# Tuning a minibinder against MraZ

The target is the transcriptional regulator MraZ from *Oenococcus oeni*: MFMGEYQHTLDDKSRLIIPAKFRNQLGDTFVVTRWMEHSLFAFPKDEWDKFEEKLNKLPFGAKDARAFRRFVLAGAIESDFDKQGRIIIPTVLKEHAQLNKNVVITGSGNGFEIWSKDNWEEYTAGTAENFDQIAEELTDFDL

The starting binder has 65 residues and three helices: SDEEEILEELFELLEALFPRVRSSPLSIKEKRRIYSVIYSSFMRAENLEEYLRMLKRLRRILRRV

Predicted starting complex, target first:
């Protein structure tokens, strides 16, 4: 279970260190792809296989399902760690997530997300008045 | 078929829900929480009928968004 929020930096070769706790849960091979807003999602290989299988069962005639599948699959890369626990972020993914130097890595249960720190922090300036109530109901939803 | 009707309703619901969340005044962290529920529900649901029920419940929770 991927939990927690970590801050790291992208180096001059587009490499990003992944927290050891997350590396242990990802395993030897995993998939990174484009995700909602301007983020990336990292899937353990088995979670990716389940997700891809479920996506493939959607009927071909559903326009939005095809667009979403193409968006996610076209950006998907199999990745692994170097000896220092870093991954390489390809240019396409770096551009989608608008990554520069400061990166936020945050757990999302079955995988983790990668965000530009600028996007992560700048977009949190305002809060909708009713979201505390919504958040409580979302917590019960998972139960 | 019943399965095709369920799928059509599912996609109509997702087509309504995603743009509503994306264009909302919610912060990125708040939107992220909603997307996480959509994803986790997709992965937990054993069939399309169950997923549809989960999304209908989510729609009710989000009626103020």
């Amino acid at each position: 279970m991927f939990m927690g929020e970590y801050q790291h930096t992208l180096d001059d070769k587009s490499r990003l260190i992944i927290p050891a706790k997350f590396r242990n849960q990802l395993g030897d091979t995993f998939v990174v792809t484009r995700w909602m807003e301007h983020s990336l999602f990292a899937f353990p290989k088995d979670e990716w296989d389940k997700f891809e299988e479920k996506l493939n069962k959607l009927p071909f005639g559903a326009k939005d399902a095809r667009a979403f599948r193409r968006f996610v699959l076209a950006g998907a890369i199999e990745s692994d760690f170097d000896k220092q626990g870093r991954i390489i972020i390809p240019t396409v993914l770096k551009e989608h997530a608008q990554l520069n130097k400061n990166v936020v890595i945050t757990g999302s249960g079955n995988g983790f997300e990668i965000w530009s720190k600028d996007n992560w922090e700048e977009y949190t300036a305002g809060t909708a008045e009713n979201f505390d109530q919504i958040a409580e109901e979302l917590t019960d939803f998972d139960l | 078929s019943d399965e095709e009707e369920i799928l059509e309703e599912l996609f109509e619901l997702l087509e309504a829900l995603f743009p509503r969340v994306r264009s909302s005044p919610l912060s990125i962290k708040e939107k992220r929480r909603i997307y996480s529920v959509i994803y986790s529900s997709f992965m937990r649901a054993e069939n399309l009928e169950e997923y549809l029920r989960m999304l209908k419940r989510l729609r009710r929770i989000l009626r103020r968004v």

The binder's second helix lies across the site, meeting an aromatic patch on the target (Trp35, Phe43, Phe51), the acids Glu37 and Glu113, and Trp115 and Trp120. The first helix reaches target Pro59 through Ala65, and the third rests against target Ile134 and Phe141.

All structures and binding outcomes here are computed, and none is measured. Each variant swaps binder residues in the running best, which is initially the starting design.

## Variant 1

After Leu14→Met + Lys29→Asp, does the binder hold MraZ more or less avidly?

Far less avidly, the prediction says. Binder Leu14 has no lasting contact, while Lys29 lies against target Trp120. A short, negative aspartate may suit that aromatic ring poorly, but the variant has no reliable placement, and neither swap is tested alone.

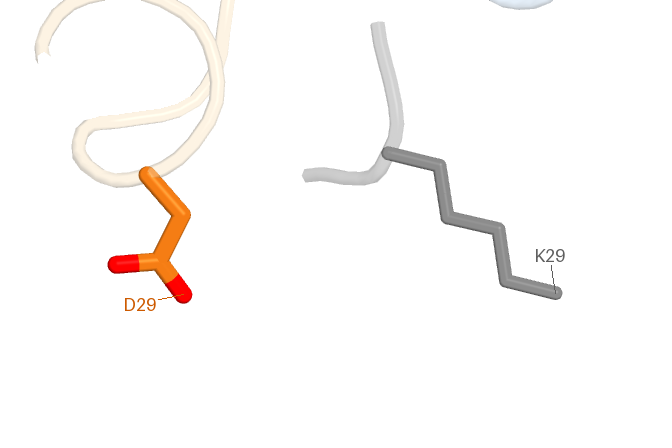
Lys29→Asp, with the old binder overlaid on the new pose, has the old side chain gray and the new orange; target residues, blue in other close-ups, are too distant to appear. Each close-up shows one of several predicted models, with close polar atoms joined by dashes; the text follows the consensus of the predictions, so the two can differ.

## Variant 2

Glu30→Gln + Lys31→Arg + Val37→Ile makes a better binder than the running best: agree or disagree?

Disagree; predicted binding is about equal. Binder Arg31 forms a salt bridge with target Glu37, which the lysine only grazes, and Gln30 hydrogen-bonds to the backbone of target Ala128. Binder Ile37 meets target Leu138 and Phe141, as valine does. The added contacts bring no net benefit, so the starting design stays.

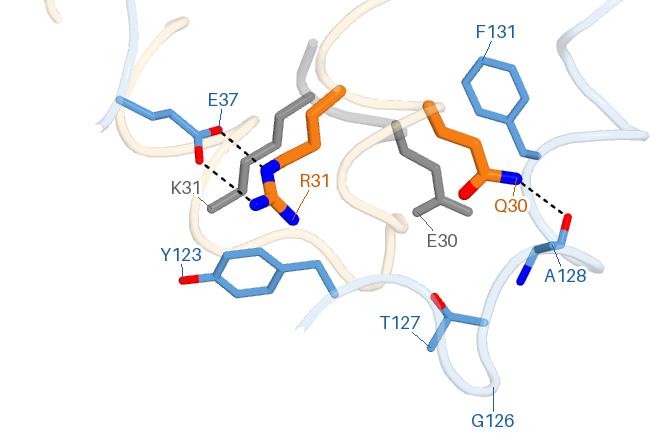
Glu30→Gln + Lys31→Arg is shown with target Glu37, Tyr123, Ala128 and Phe131.

## Variant 3

Would Ser27→Leu + Glu30→Ile be expected to raise or lower binding?

Lower it sharply, most likely. Beforehand, binder Ser27 brushes target Tyr123 and Thr124, and Glu30 rests on target Phe131. No dependable complex emerges with the two hydrophobic replacements, so contacts cannot explain the loss.

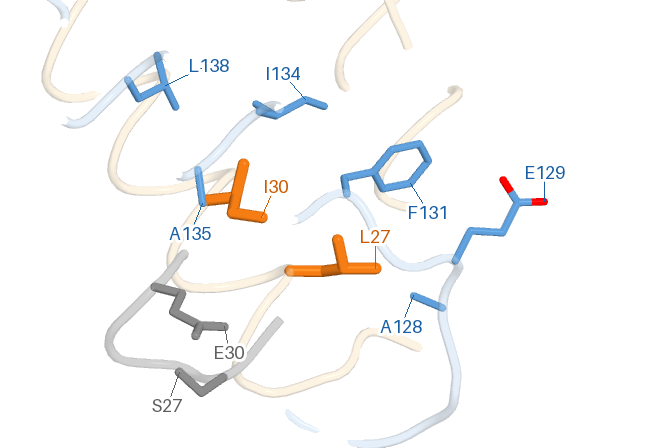
Ser27→Leu + Glu30→Ile, with the old binder overlaid on the new pose, appears with target Phe131, Ile134 and Leu138.

## Variant 4

With Ser27→Phe + Val37→Tyr, is binding more or less avid?

Much less avid, by prediction. Binder Ser27 is a small loop residue at the interface's edge, and Val37 fits against target Leu138 and Phe141. Either ring could crowd its surroundings, though the binder's position is now too uncertain to tell.

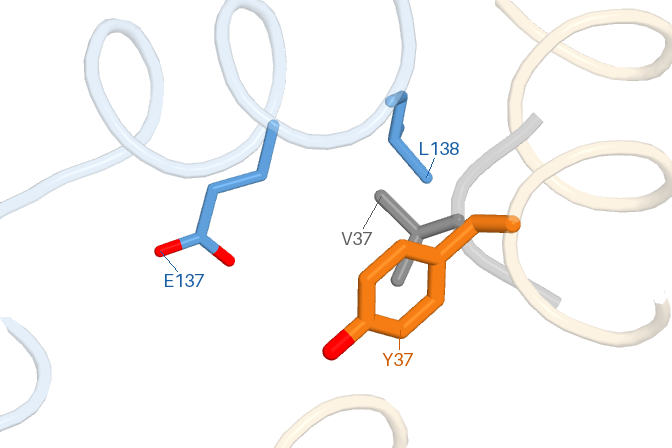
Val37→Tyr, with the old binder overlaid on the new pose, appears with target Glu137 and Leu138.

## Variant 5

Glu30→Gln + Lys31→Arg beats the running best: agree or disagree?

Agree; it is predicted to bind better and becomes the running best. Binder Gln30 keeps the contact with target Phe131 while shedding a negative charge. Arg31 turns a faint touch on target Glu37 into a salt bridge, plausibly through arginine's longer reach. The two swaps share the credit. Variant 2 differs only by Val37→Ile, so in this setting isoleucine appears to cancel the gain.

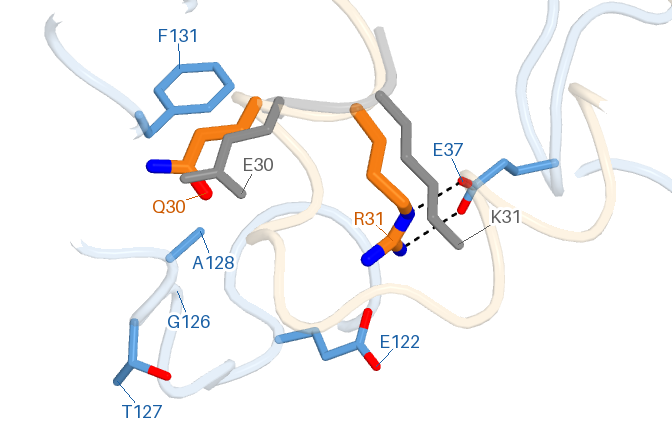
Glu30→Gln + Lys31→Arg is drawn with target Glu37, Thr127 and Phe131.

## Variant 6

Relative to the new running best, should Glu3→Leu + Lys29→Phe + Arg57→Asn raise or lower binding?

Neither; expected binding stays about level. Binder Phe29 retains target Trp120 and adds Thr124, Asn57 still meets target Phe141, and Leu3 gives up only a glancing contact with target Pro59. With the main partners preserved, these positions seem to allow some variety.

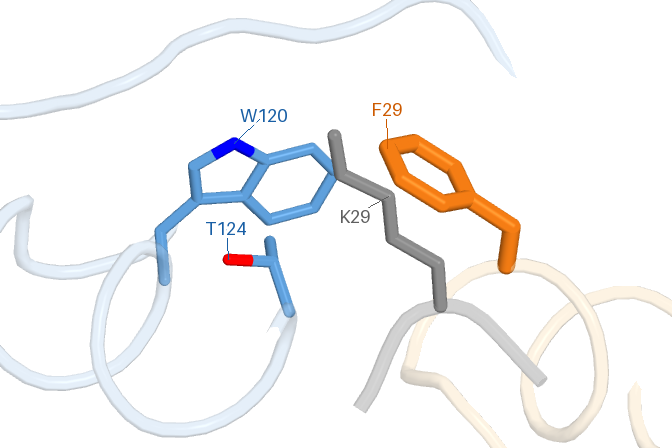
Lys29→Phe is shown beside target Trp120 and Thr124.

## Variant 7

After Leu26→Thr + Tyr35→His + Arg57→Phe, does the binder grip more or less tightly?

Far less tightly, as modelled. In the running best, binder Tyr35 lies against target Met36 and hydrogen-bonds to Glu37, while binder Leu26 and Arg57 meet target Phe131 and Phe141, respectively. Histidine may be too short to replace the tyrosine's bond, and threonine offers less nonpolar surface than leucine. Without a trustworthy pose, both remain guesses.

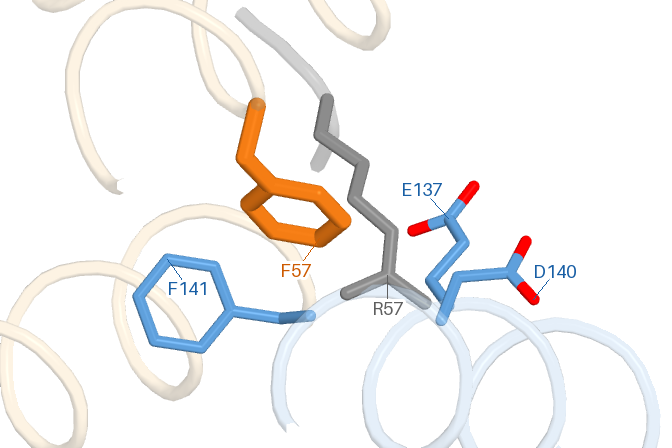
Arg57→Phe appears with target Glu137, Asp140 and Phe141.

## Variant 8

Leu10→Val + Glu12→Arg + Gln30→Glu improves on the running best: agree or disagree?

Disagree; computed binding is worse. Binder positions 10 and 12 have no stable target partner before or after, and position 30 stays on target Phe131. Elsewhere, binder Leu7 loses target Pro59 and binder Phe11 loses target Phe68. The first helix may sit differently, or the restored negative charge may be unfavorable.

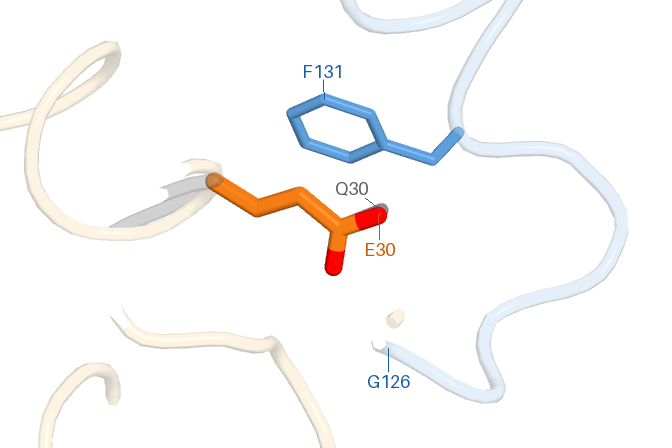
Gln30→Glu is drawn with target Gly126 and Phe131.

## Variant 9

Would you expect Glu8→Gln + Ser40→Asn to raise or lower binding?

Neither; the prediction hardly moves, and the pair is set aside. Binder Gln8 comes just within reach of target Asp64. Asn40 skims target Asp142, as serine does, and also target Asn110. Both amides can form hydrogen bonds, but neither settles into one with the target here.

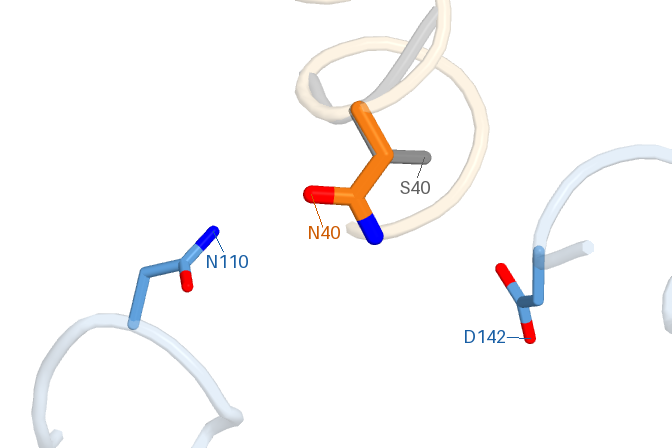
Ser40→Asn is shown with target Asn110 and Asp142.

## Variant 10

Does Glu4→Leu + Arg22→Tyr + Lys29→Phe make binding more or less avid?

Far less avid, according to the prediction, with no convincing bound arrangement. Beforehand, binder Glu4 only brushes target Pro59 and Gly61, and Arg22 only brushes target Glu37. Binder Phe29 is tolerated in variant 6, so suspicion falls on the other swaps or the combination. Removing a positive charge near target Glu37 might matter, but such light contacts explain little.

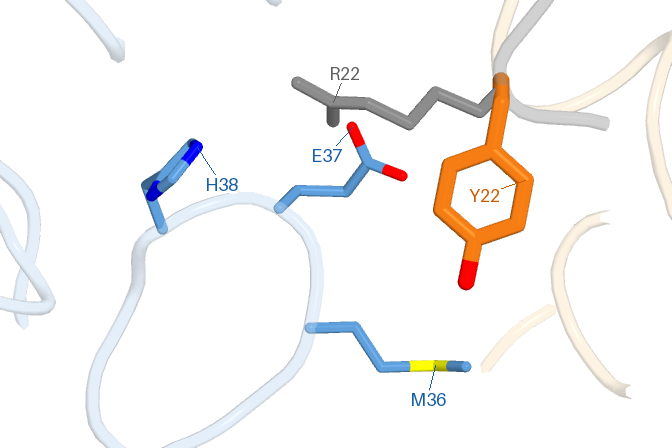
Arg22→Tyr appears with target Met36, Glu37 and His38.

## Variant 11

Arg32→Leu + Met43→Gln gives a better binder: agree or disagree?

Disagree; it is predicted to bind far worse. Binder Arg32 forms a salt bridge with target Glu113, hydrogen-bonds to the Gly107 backbone and leans on Trp120. Leucine can make neither polar link. Binder Met43 nestles against target Lys50, Phe51 and Lys54, where glutamine would offer a more polar surface. Either loss could explain why the variant finds no clear seat.

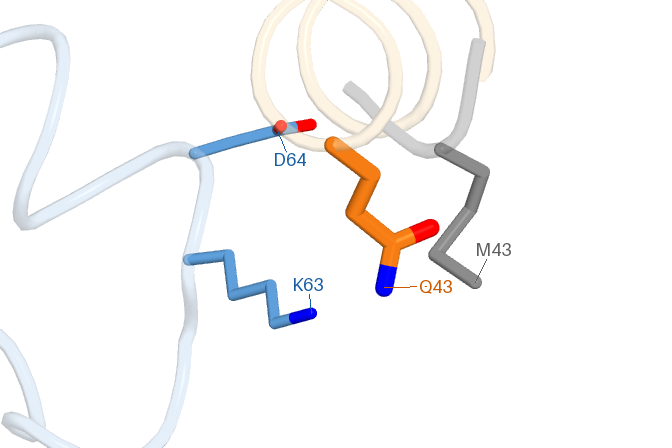
Met43→Gln, with the old binder overlaid on the new pose, appears with target Lys63 and Asp64.

## Variant 12

Is Glu8→Gln + Val37→Ile + Ser40→Asn expected to raise or lower binding?

Raise it, most likely, and all three swaps enter the running best. Binder Asn40 hydrogen-bonds to target Asn110, where serine only grazes target Asp142. Binder Ile37 keeps target Leu138 and Phe141, Gln8 has no steady partner, and binder Arg33 gains a salt bridge to target Asp142.

Only Ile37 separates this from variant 9, so it helps here despite its cost in variant 2. Perhaps its extra carbon adjusts the helix in a way that pays off when asparagine is there to form the bond.

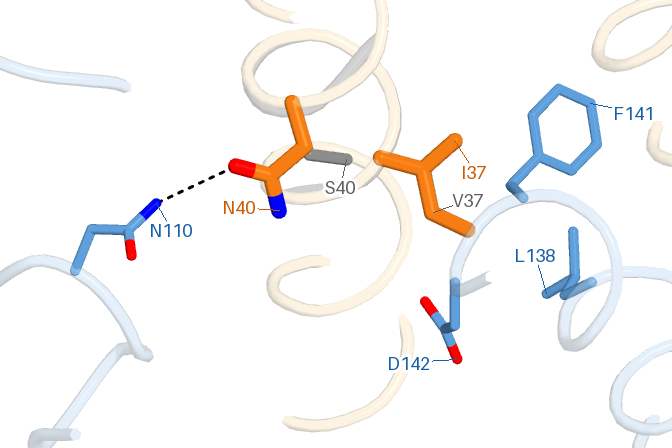
Val37→Ile + Ser40→Asn is drawn with target Asn110, Leu138, Phe141 and Asp142.

## Variant 13

After Leu7→Thr + Ser27→Gly + Met54→Ile, is MraZ held more or less avidly?

Much less avidly, as computed. In the running best, binder Leu7 covers target Pro59 and Ala62, Ser27 skirts the target's Thr124 loop, and Met54 just reaches target Phe141. Glycine could loosen the binder's loop, and beta-branched side chains could strain its helices, but there is no reliable complex to check.

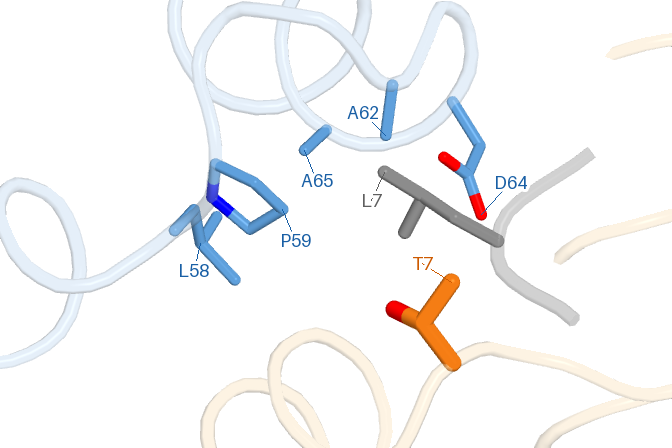
Leu7→Thr is shown with target Leu58, Pro59, Ala62, Asp64 and Ala65.

## Variant 14

Leu7→Thr + Glu15→Phe + Ala45→Ser outdoes the running best: agree or disagree?

Agree; predicted binding is far better, and this becomes the running best. Binder Glu15 has no steady contact, whereas Phe15 lies against target Asp64, Ala67 and Phe68. Binder Thr7 keeps target Pro59 and Ala62, and Ser45 keeps its backbone hydrogen bond to target Lys54. Nearby, binder Glu4 settles on target Pro59 and Gly61, and binder Gln8 bonds to the backbone of target Lys63.

Trading an acid near target Asp64 for a ring that covers nonpolar surface is a plausible explanation, though no variant isolates it. Thr7, also present in variant 13, is evidently acceptable in this company.

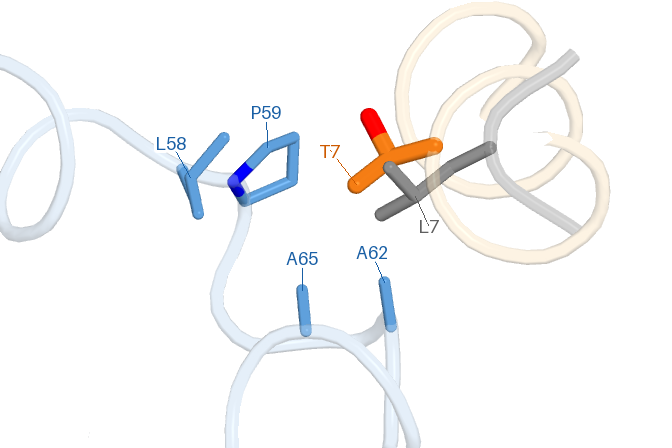
Leu7→Thr appears with target Leu58, Pro59, Ala62 and Ala65.

## Variant 15

Should Ile28→Tyr + Gln30→Phe + Leu48→Lys raise or lower binding?

Lower it greatly, the prediction suggests. Binder Tyr28 keeps target Trp120 but loses Trp115, Phe30 moves from target Phe131 to Ala135 and Leu138, and Lys48 gives up leucine's contact with target Leu58. The whole binder shifts, pulling its Glu3 and Glu4 off target Pro59. The larger rings may find new partners at the expense of the overall fit.

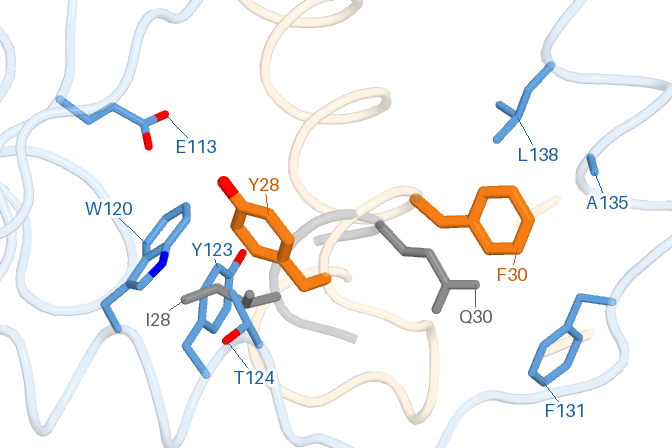
Ile28→Tyr + Gln30→Phe is drawn with target Trp120, Tyr123, Phe131, Ala135 and Leu138.

## Variant 16

With Thr7→Ile + Leu58→Ile, does the binder attach more or less avidly?

Far less avidly, by prediction. Binder Ile7 retains target Pro59 but loses Ala62, and binder position 58 moves from target Phe141 to Leu138. The contacts that binder Glu4 and Gln8 gain in variant 14 also disappear. Modest changes of shape seem able to unsettle both flanking helices.

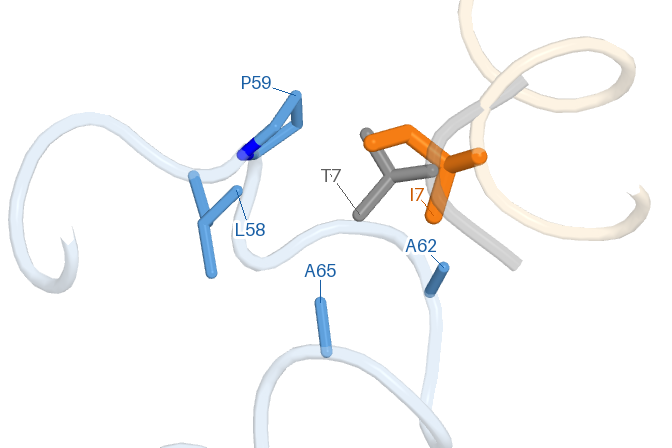
Thr7→Ile is shown with target Leu58, Pro59, Ala62 and Ala65.

## Variant 17

Thr7→Gln + Arg33→Val + Ile34→Tyr binds better than the running best: agree or disagree?

Disagree; modelled binding is far worse. Binder Gln7 loses target Pro59 and Ala62, and Val33 cannot keep arginine's salt bridge to target Asp142. Binder Tyr34 presses on target Ile134 and Leu138, where isoleucine only grazes the latter. The pose shifts, possibly because the ring needs room just as the first helix loses a foothold.

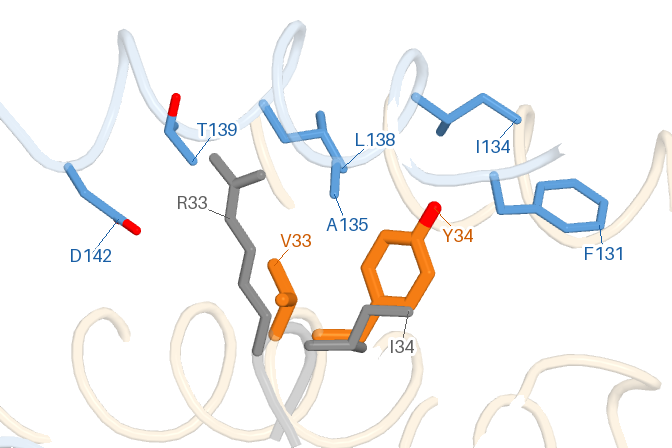
Arg33→Val + Ile34→Tyr appears with target Ile134, Ala135, Leu138 and Asp142.

## Variant 18

Would Pro25→Lys + Arg33→Leu be expected to raise or lower binding?

Neither; predicted binding is about unchanged, so the running best stays. Where proline makes only faint contact, binder Lys25 forms a backbone-to-backbone hydrogen bond with target Gly126 and rests on Thr127. Binder Leu33 loses the salt bridge to target Asp142. Either the effects offset each other, or that bridge contributes little.

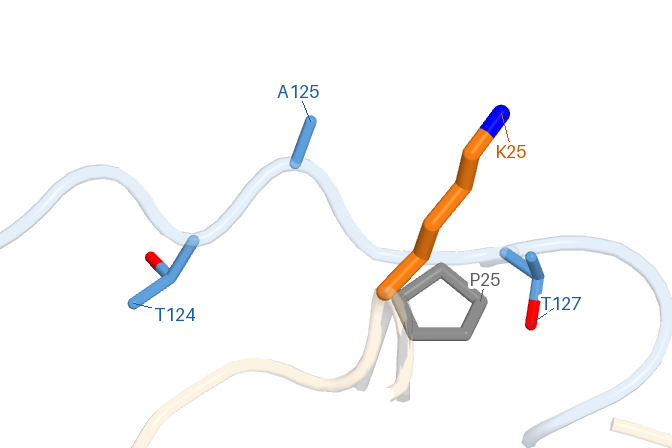
Pro25→Lys is drawn with target Thr124, Ala125 and Thr127.

## What MraZ wants from a binder

The overall best is variant 14, predicted to bind far better than the start, with a confidently modelled interface: SDEEEITQELFELLFALFPRVRSSPLSIKQRRRIYSIIYNSFMRSENLEEYLRMLKRLRRILRRV

It carries Leu7→Thr + Glu8→Gln + Glu15→Phe + Glu30→Gln + Lys31→Arg + Val37→Ile + Ser40→Asn + Ala45→Ser.

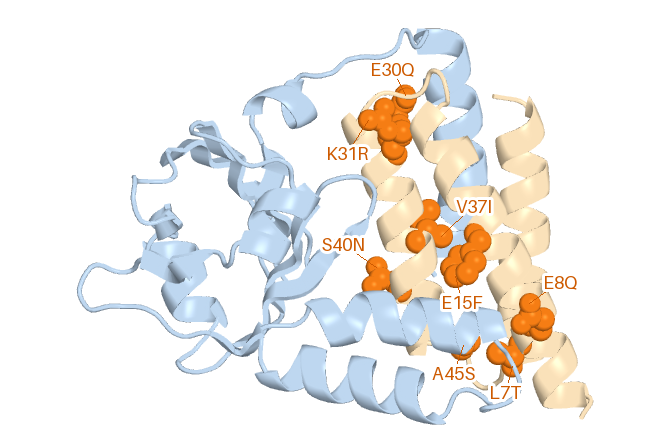
The whole complex shows the target in pale blue and the binder in pale orange, with side chains that differ from the start as orange spheres.

On the binder's second helix, the predictions favor polar groups that reach specific partners: Arg31 and Tyr35 for target Glu37, Arg32 for target Glu113, and Asn40 for target Asn110. Binder Tyr39, Phe42 and Met43 supply large, mostly nonpolar side chains around target Phe51, although the first two are never varied. Neutral Gln30 rests on target Phe131, and Ile37 helps only alongside Gln8 and Asn40.

On the first helix, they favor aromatic Phe11 and Phe15 against target Phe68, compact Thr7 by target Pro59, and the amide of Gln8 by target Asp64. On the third, hydrophobic Met54, Leu58 and Ile61 surround target Phe141.

The predictions disfavor combinations that remove binder Arg32 or Tyr35, replace Ser27, put aspartate at 29, enlarge Thr7, or add rings at 28, 30, 34 or 37. Each warning comes from swaps made together, so it marks a risk without proving a cause. New contacts appear to help most when the existing fit survives.